# Interface swaps in a nanobody against a RidA family protein

Target, a RidA family protein from Actinomycetota: MTERPYSLFRKIDNFVVTSGALGLDPDQYGAKLVEGGVLEQLSAALRNAEGILMEAGLTRKNVFKANMYLTSLDELTSCNELWLKFFEDPRPVRTTVAVLELPRKALVEIELWAHINTPG

Starting nanobody, numbered sequentially along its chain: EVQLVESGGGLVQTGDSLRLSCAASGSTGSMNFAAWFRQAPGKQRELVARVFVGYPTKYADFAKVRFTISRDTAKQTVYLQMSSLRPEDTAVYYCAVVIGLDGYWGQGTQVTVSS

All structures and binding outcomes here are a computer model's predictions, not measurements.

## Trial 1: V98T and L101G

Both swaps lie in the binder's CDR3, where V98 rests against target E50, and L101 contacts target S43 and R47 and makes a backbone hydrogen bond to R60. The pair is predicted to be tolerated, with essentially no change, so the starting nanobody remains the working design. T98 only grazes the target, and binder N32 loses target R47 and N48. G101 keeps the backbone bond, which suggests that the leucine side chain is dispensable.

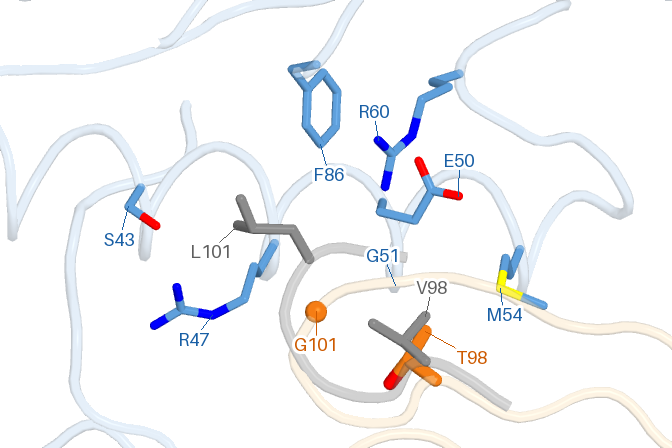
L101G and V98T near target S43, R47, E50 and R60, with old side chains gray, new ones orange and target residues blue. In every panel, a dashed line is a polar contact in that particular model; a bond that most other predictions lack is treated as absent in the text.

## Trial 2: F52S and V53M

In CDR2, binder F52 lies against target L8, G51 and I52, while V53 meets target P26. Swapping both is predicted to be severely damaging. The variant has no reliable placement on the target. A small polar serine probably cannot cover the nonpolar patch under the phenyl ring, although V53M may also contribute.

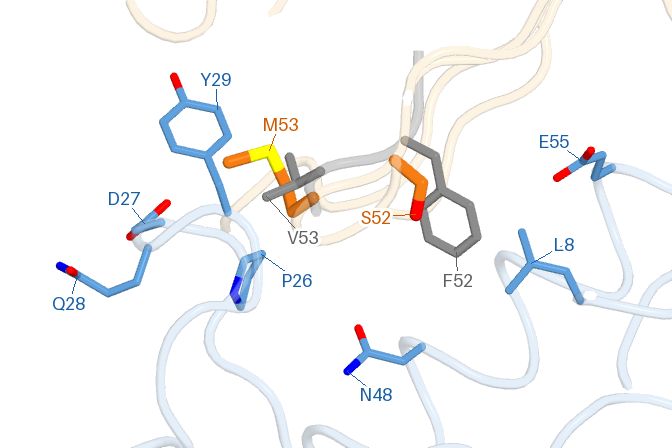
V53M and F52S with target L8, P26, N48 and E55.

## Trial 3: M31I, Y55R and G103A

Binder M31 in CDR1 has no stable contact, Y55 in CDR2 leans on target R4 and L8, and the backbone of G103 in CDR3 hydrogen-bonds to target E50. Together these swaps are predicted to be highly damaging. The binding geometry becomes uncertain. An arginine near target R4 could cause charge repulsion, but its effect cannot be separated from the others.

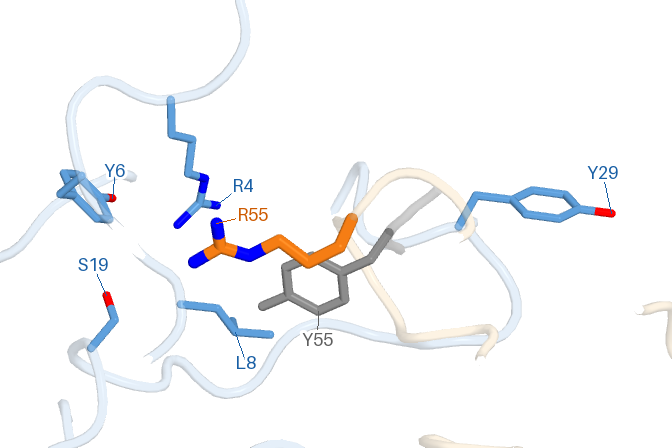
Y55R beside target R4, Y6, L8 and Y29.

## Trial 4: Y55G and Y104F

This trial removes the binder's Y55 ring from target R4 and L8, and takes the hydroxyl from CDR3 residue Y104, which brushes target M54. The result is predicted to be strongly damaging, and no dependable complex emerges. Lost aromatic packing at position 55 seems a likelier cause than the conservative change at 104.

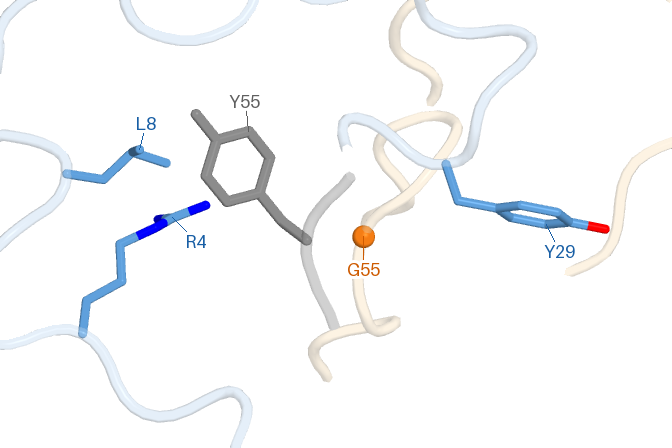
Y55G with target R4, L8 and Y29.

## Trial 5: D102N and G103N

Binder D102 forms a salt bridge with target R60, and neighbouring G103 bonds to target E50 through its backbone. Placing asparagine at both positions is predicted to be damaging. N102 retains only a faint contact with R60, while N103 presses against target E50 and M54, and binder V98 loses E50. The larger residue at 103 may displace V98, though the charge removed at 102 complicates that reading.

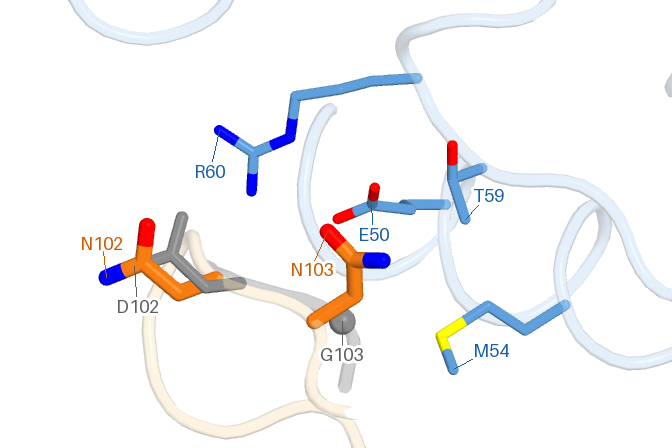
G103N and D102N near target E50, M54, T59 and R60.

## Trial 6: N32H, G100E and L101T

In CDR1, binder N32 contacts target P26 and R47 and hydrogen-bonds to N48. In CDR3, G100 skims target R47, and L101 engages target S43, R47 and R60. The combination is predicted to be advantageous and becomes the working design.

H32 and T101 both rest on R47, T101 preserves the backbone bond to R60, and E100 touches R47 only lightly. A glutamate near this arginine may improve charge complementarity, but the contacts do not clearly explain the gain.

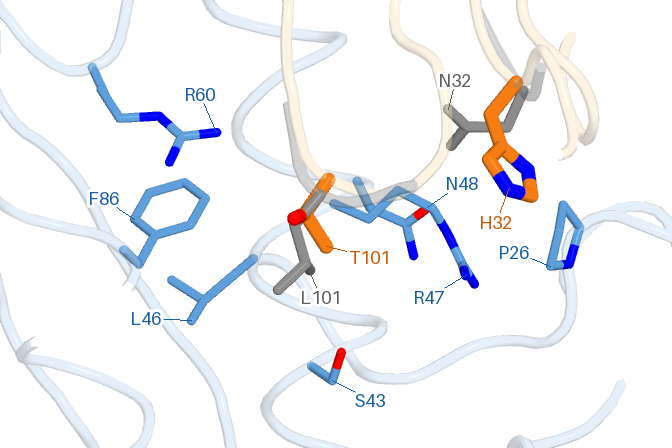
L101T and N32H with target P26, S43, R47, N48 and R60.

## Trial 7: R50N and G54D

Binder R50 in CDR2 lies along target E55 and forms a salt bridge with it, while G54 sits just within reach of target R4, P26, Y29 and G30. These swaps are predicted to be very damaging, leaving the nanobody without a well-defined position. Asparagine cannot supply the positive charge that pairs with E55, and aspartate at 54 may be costly to bury.

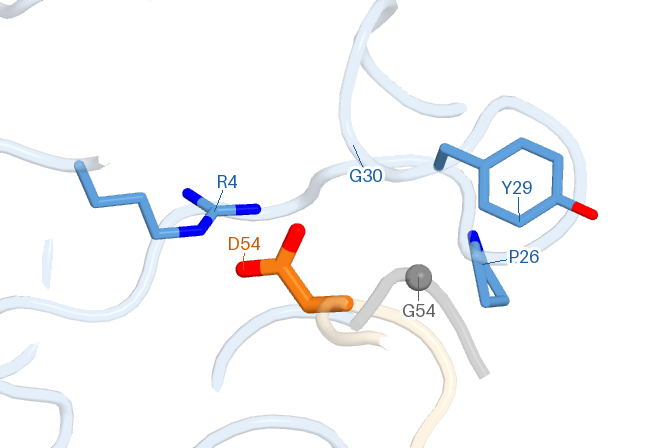
G54D, overlaid on the earlier design's pose, near target R4, P26, Y29 and G30.

## Trial 8: R50G, Y55K and Y104F

The binder residues replaced are R50, paired with target E55; Y55, which contacts target R4 and L8 in the starting complex; and Y104, at the edge of target M54. The set is predicted to be severely damaging. No trustworthy contacts can be assigned. Losing both a salt bridge and an aromatic ring from CDR2 is a plausible explanation.

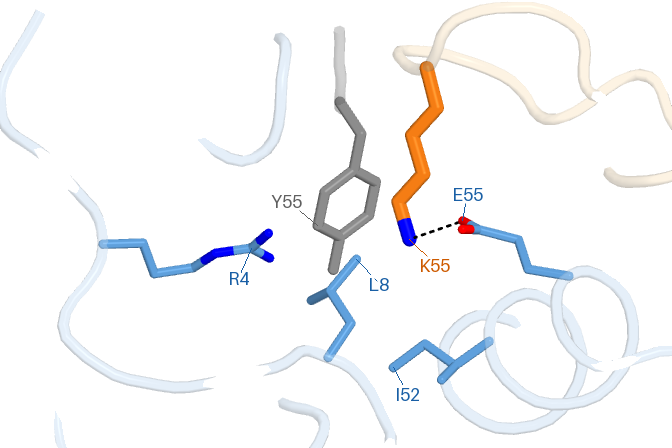
Y55K with target R4, L8, I52 and E55.

## Trial 9: G54M and D102G

Binder G54 makes only glancing contact with the target loops around R4 and P26, whereas D102 holds the salt bridge to target R60. Changing the two is predicted to be advantageous, and both swaps enter the working design.

The new binder M54 reaches target A21, N48 and I52. In CDR1, S30 gains target P26 and a hydrogen bond to D27, and H32 gains target A44. Meanwhile, G102 only brushes target E50 and R60, T101 loses target R47 and R60, and framework F37 loses target G57. The added CDR1 and CDR2 contacts appear to outweigh these losses, and the R60 salt bridge is evidently not essential in the model.

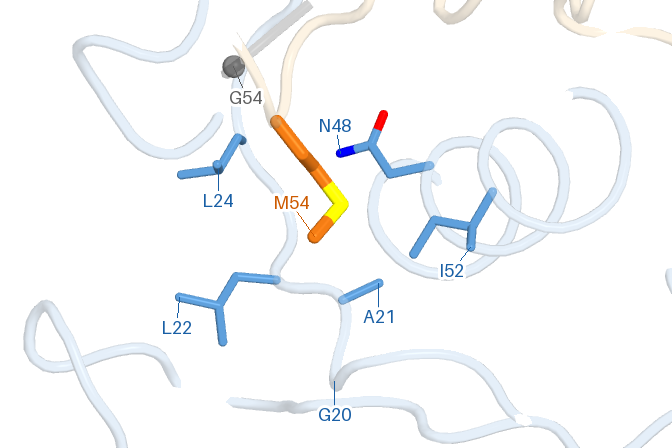
G54M, with the old binder overlaid on the new pose, near target A21, L24, N48 and I52.

## Trial 10: V53L and G103S

Binder V53 now sits against target L24, P26 and N48, and G103 still makes its backbone bond to target E50. This pair is predicted to be strongly advantageous and is carried into the working design.

L53 keeps the same partners, while S103 hydrogen-bonds to target E50 and fits against target E50 and M54. Binder M54 moves from target A21 and I52 to R4 and L24, adding a backbone-to-backbone hydrogen bond with target Y29. Framework L47 loses target E55. Leucine may fill its site more fully while serine adds contact with little bulk, but neither swap is tested alone.

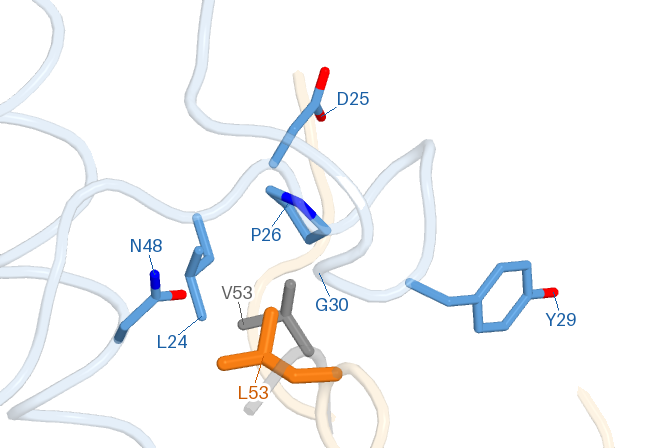
V53L among target L24, P26, Y29 and N48.

## Trial 11: H32N, L53V and M54G

Three binder positions revert to their starting residues. H32 contacts target P26, A44 and R47 and hydrogen-bonds to N48, L53 meets target L24, P26 and N48, and binder M54 engages target R4, L24 and Y29. The reversion is predicted to be damaging and is not kept.

N32 hydrogen-bonds to R47 and N48 but misses A44, V53 loses N48, and G54 makes just a backbone bond to R4. Binder E100 also loses its backbone bond to R47. The new polar contacts apparently do not make up for the reduced packing.

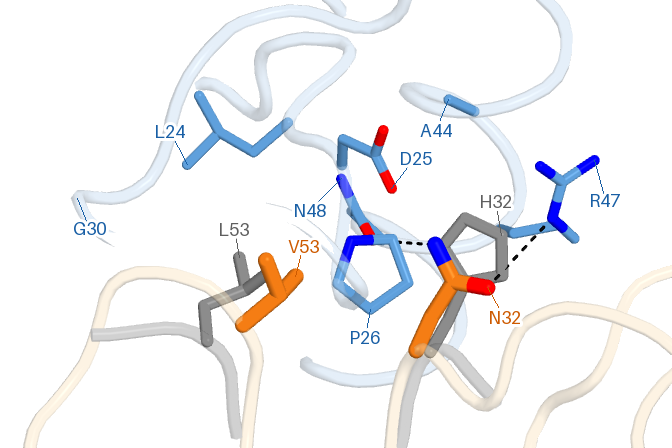
H32N and L53V with target L24, P26, A44, R47 and N48.

## Trial 12: S30N, R50H and F52W

Binder S30 touches target P26 and hydrogen-bonds to D27, R50 pairs with target E55, and F52 covers target L8, N48 and I52. Replacing all three is predicted to be highly damaging.

N30 keeps the D27 bond, H50 offers E55 a hydrogen bond in place of the salt bridge, and W52 contacts target L8, G51 and I52. CDR2 gains packing around target Y29, but binder H32 loses target A44, R47 and N48. Weaker charge pairing and a shift caused by the larger indole are both possible reasons.

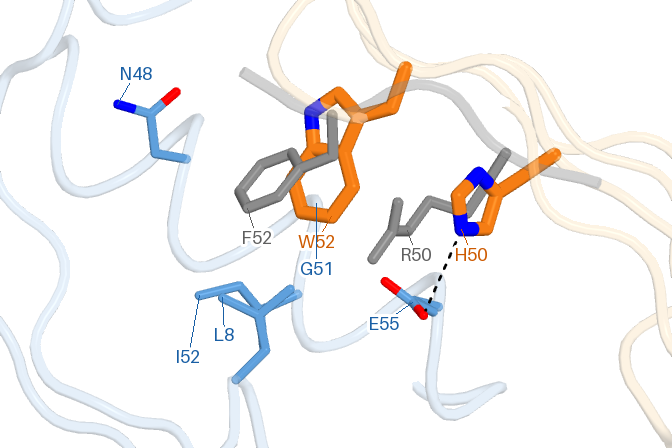
F52W and R50H near target L8, G51, I52 and E55.

## Trial 13: R50M and F52V

Aliphatic side chains replace binder R50, the partner of target E55, and F52, which spans target L8, N48 and I52. The effect is predicted to be severely damaging. M50 still lies against E55 but cannot form a salt bridge, and V52 has no persistent contact. Binder Y55 gains a hydrogen bond to target R4, while CDR2 loses its bond to target Y29. Length without charge at 50 and a short side chain at 52 seem poor substitutes.

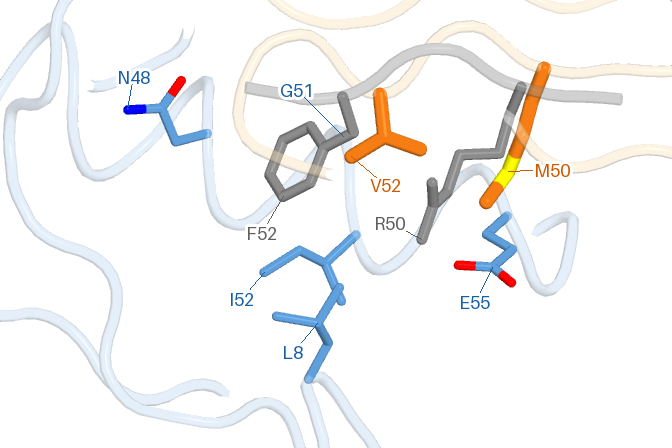
F52V and R50M with target L8, N48, I52 and E55.

## Trial 14: H32P and F52L

Binder H32 hydrogen-bonds to target N48 amid P26, A44 and R47, and F52 rests on target L8, N48 and I52. These two swaps are predicted to be strongly damaging.

P32 touches N48 without the hydrogen bond, and L52 contacts target G51, I52 and E55 but not L8. Framework R71 gains a salt bridge to target D27, while binder S30 loses its bond there. Proline's lack of a hydrogen-bond donor and leucine's smaller surface may both matter.

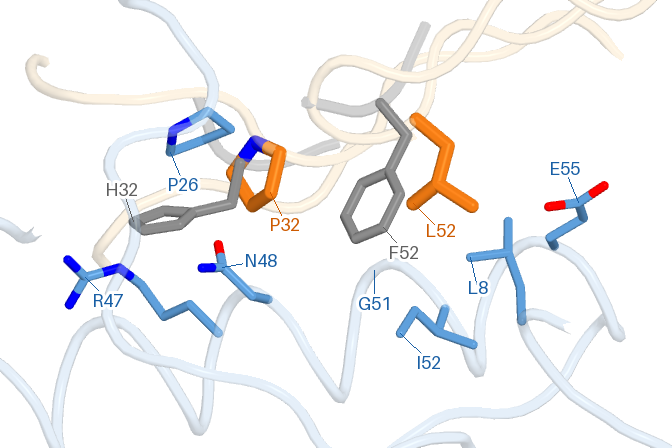
F52L and H32P beside target L8, P26, R47, N48 and I52.

## Trial 15: Y55H, V98L and Y104E

Binder Y55 contacts target L8, V98 nestles among target R47, E50 and M54, and Y104 grazes target M54. The trio is predicted to be very damaging.

Each new residue keeps those partners, and H55 adds target R4. Elsewhere, binder H32 loses target A44, and binder M54 trades target R4 and L24 for Y29 and G30. The local contacts do not explain so large a decline, so the effect may be indirect.

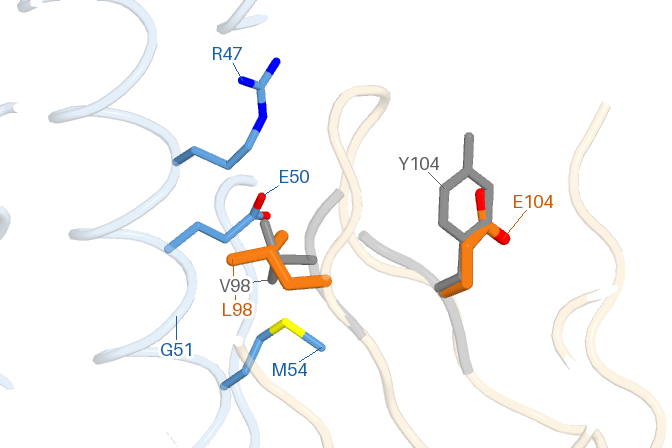
V98L and Y104E near target R47, E50, G51 and M54.

## Trial 16: M31R and G102Y

Binder M31 lightly touches target P26 and D27, as G102 does target R60. Swapping them is predicted to be highly damaging. R31 finds no lasting partner, and Y102 remains marginal to R60. Binder T101 recovers target R47 and R60, but binder S30, H32 and M54 lose target P26, A44 and R4, respectively. The bulkier residues may tilt the nanobody away from its CDR1 and CDR2 contacts.

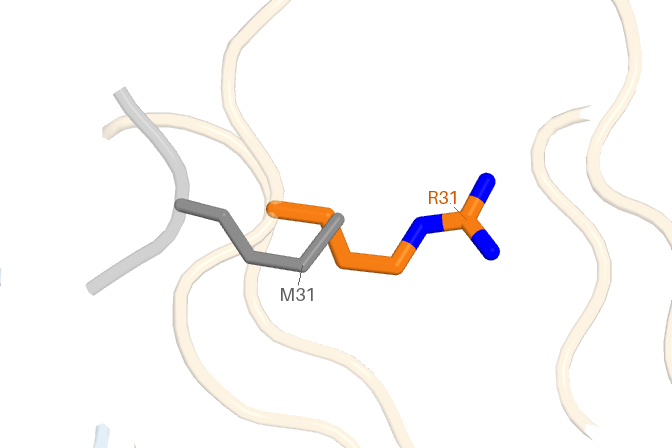
M31R, with no target residue near enough to be drawn.

## Trial 17: R50Y, L53D and G102K

Binder R50 bridges to target E55, L53 lies against target L24, P26 and N48, and G102 skims target R60. In combination, the swaps are predicted to be severely damaging, and the model settles on no clear arrangement. Each is a plausible cause: tyrosine removes the charge pair, aspartate puts a charge against a largely nonpolar surface, and lysine may repel R60.

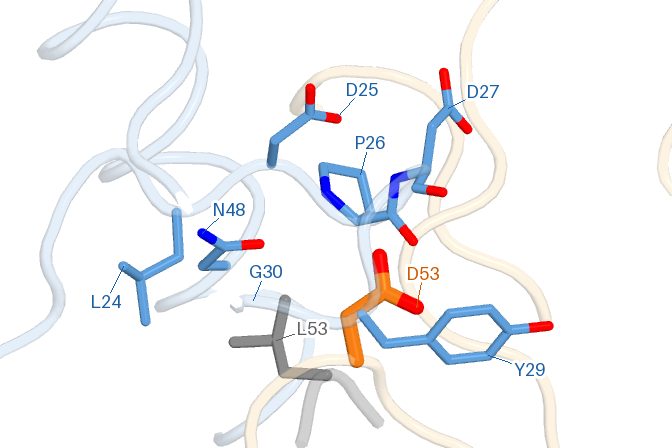
L53D, overlaid on the earlier design's pose, near target L24, P26, D27 and N48.

## Final design

The best design is the working design from trial 10, carrying N32H, V53L, G54M, G100E, L101T, D102G and G103S. Relative to the starting nanobody, this set is predicted to be strongly advantageous, and its interface is modelled with confidence.

Final sequence: EVQLVESGGGLVQTGDSLRLSCAASGSTGSMHFAAWFRQAPGKQRELVARVFLMYPTKYADFAKVRFTISRDTAKQTVYLQMSSLRPEDTAVYYCAVVIETGSYWGQGTQVTVSS

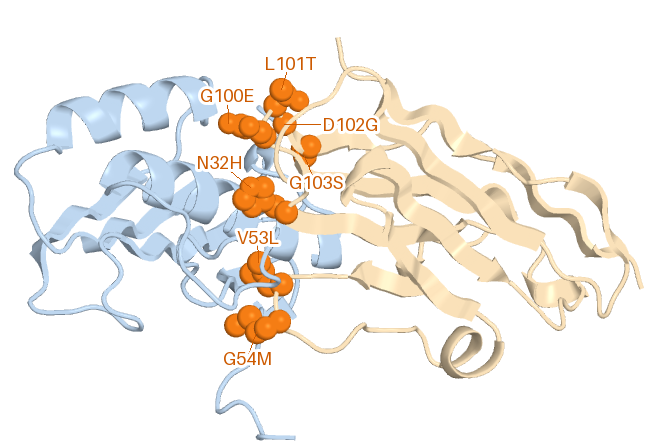
The final complex, with the target pale blue, the binder pale orange and the side chains that differ from the start as orange spheres.

## What the predictions favor

The predictions favor an interface built around CDR2, although every trial combines swaps, so preferences at single positions are inferences. Binder position 50 favors arginine, which joins binder K58 in salt bridges to target E55. Position 52 favors phenylalanine over target L8, N48 and I52, and position 55 favors tyrosine against target L8. Every variant replacing R50, F52 or Y55 is predicted to bind far less well. Between them, the nonpolar leucine at 53 and methionine at 54 suit the target loop around L24 and P26.

In CDR1, the favored design has serine at 30 and histidine at 32, hydrogen-bonding to target D27 and N48. In CDR3, the compact V98 and S103 fit the target helix at E50 and M54, and E100 makes a backbone bond to target R47. Binder F33, F37 and W105 add aromatic packing around target M54 and E55, though no trial varies them. Firm contact with target R60 appears expendable when CDR1 and CDR2 engage more fully.

The changes to avoid are loss of the positive charge at binder position 50, a smaller or larger residue at 52, and charged residues at 53 to 55. Bulky side chains at 102 and 103 also warrant caution, as do swaps at 31 and 104, which appear only in strongly damaging combinations despite making little direct contact.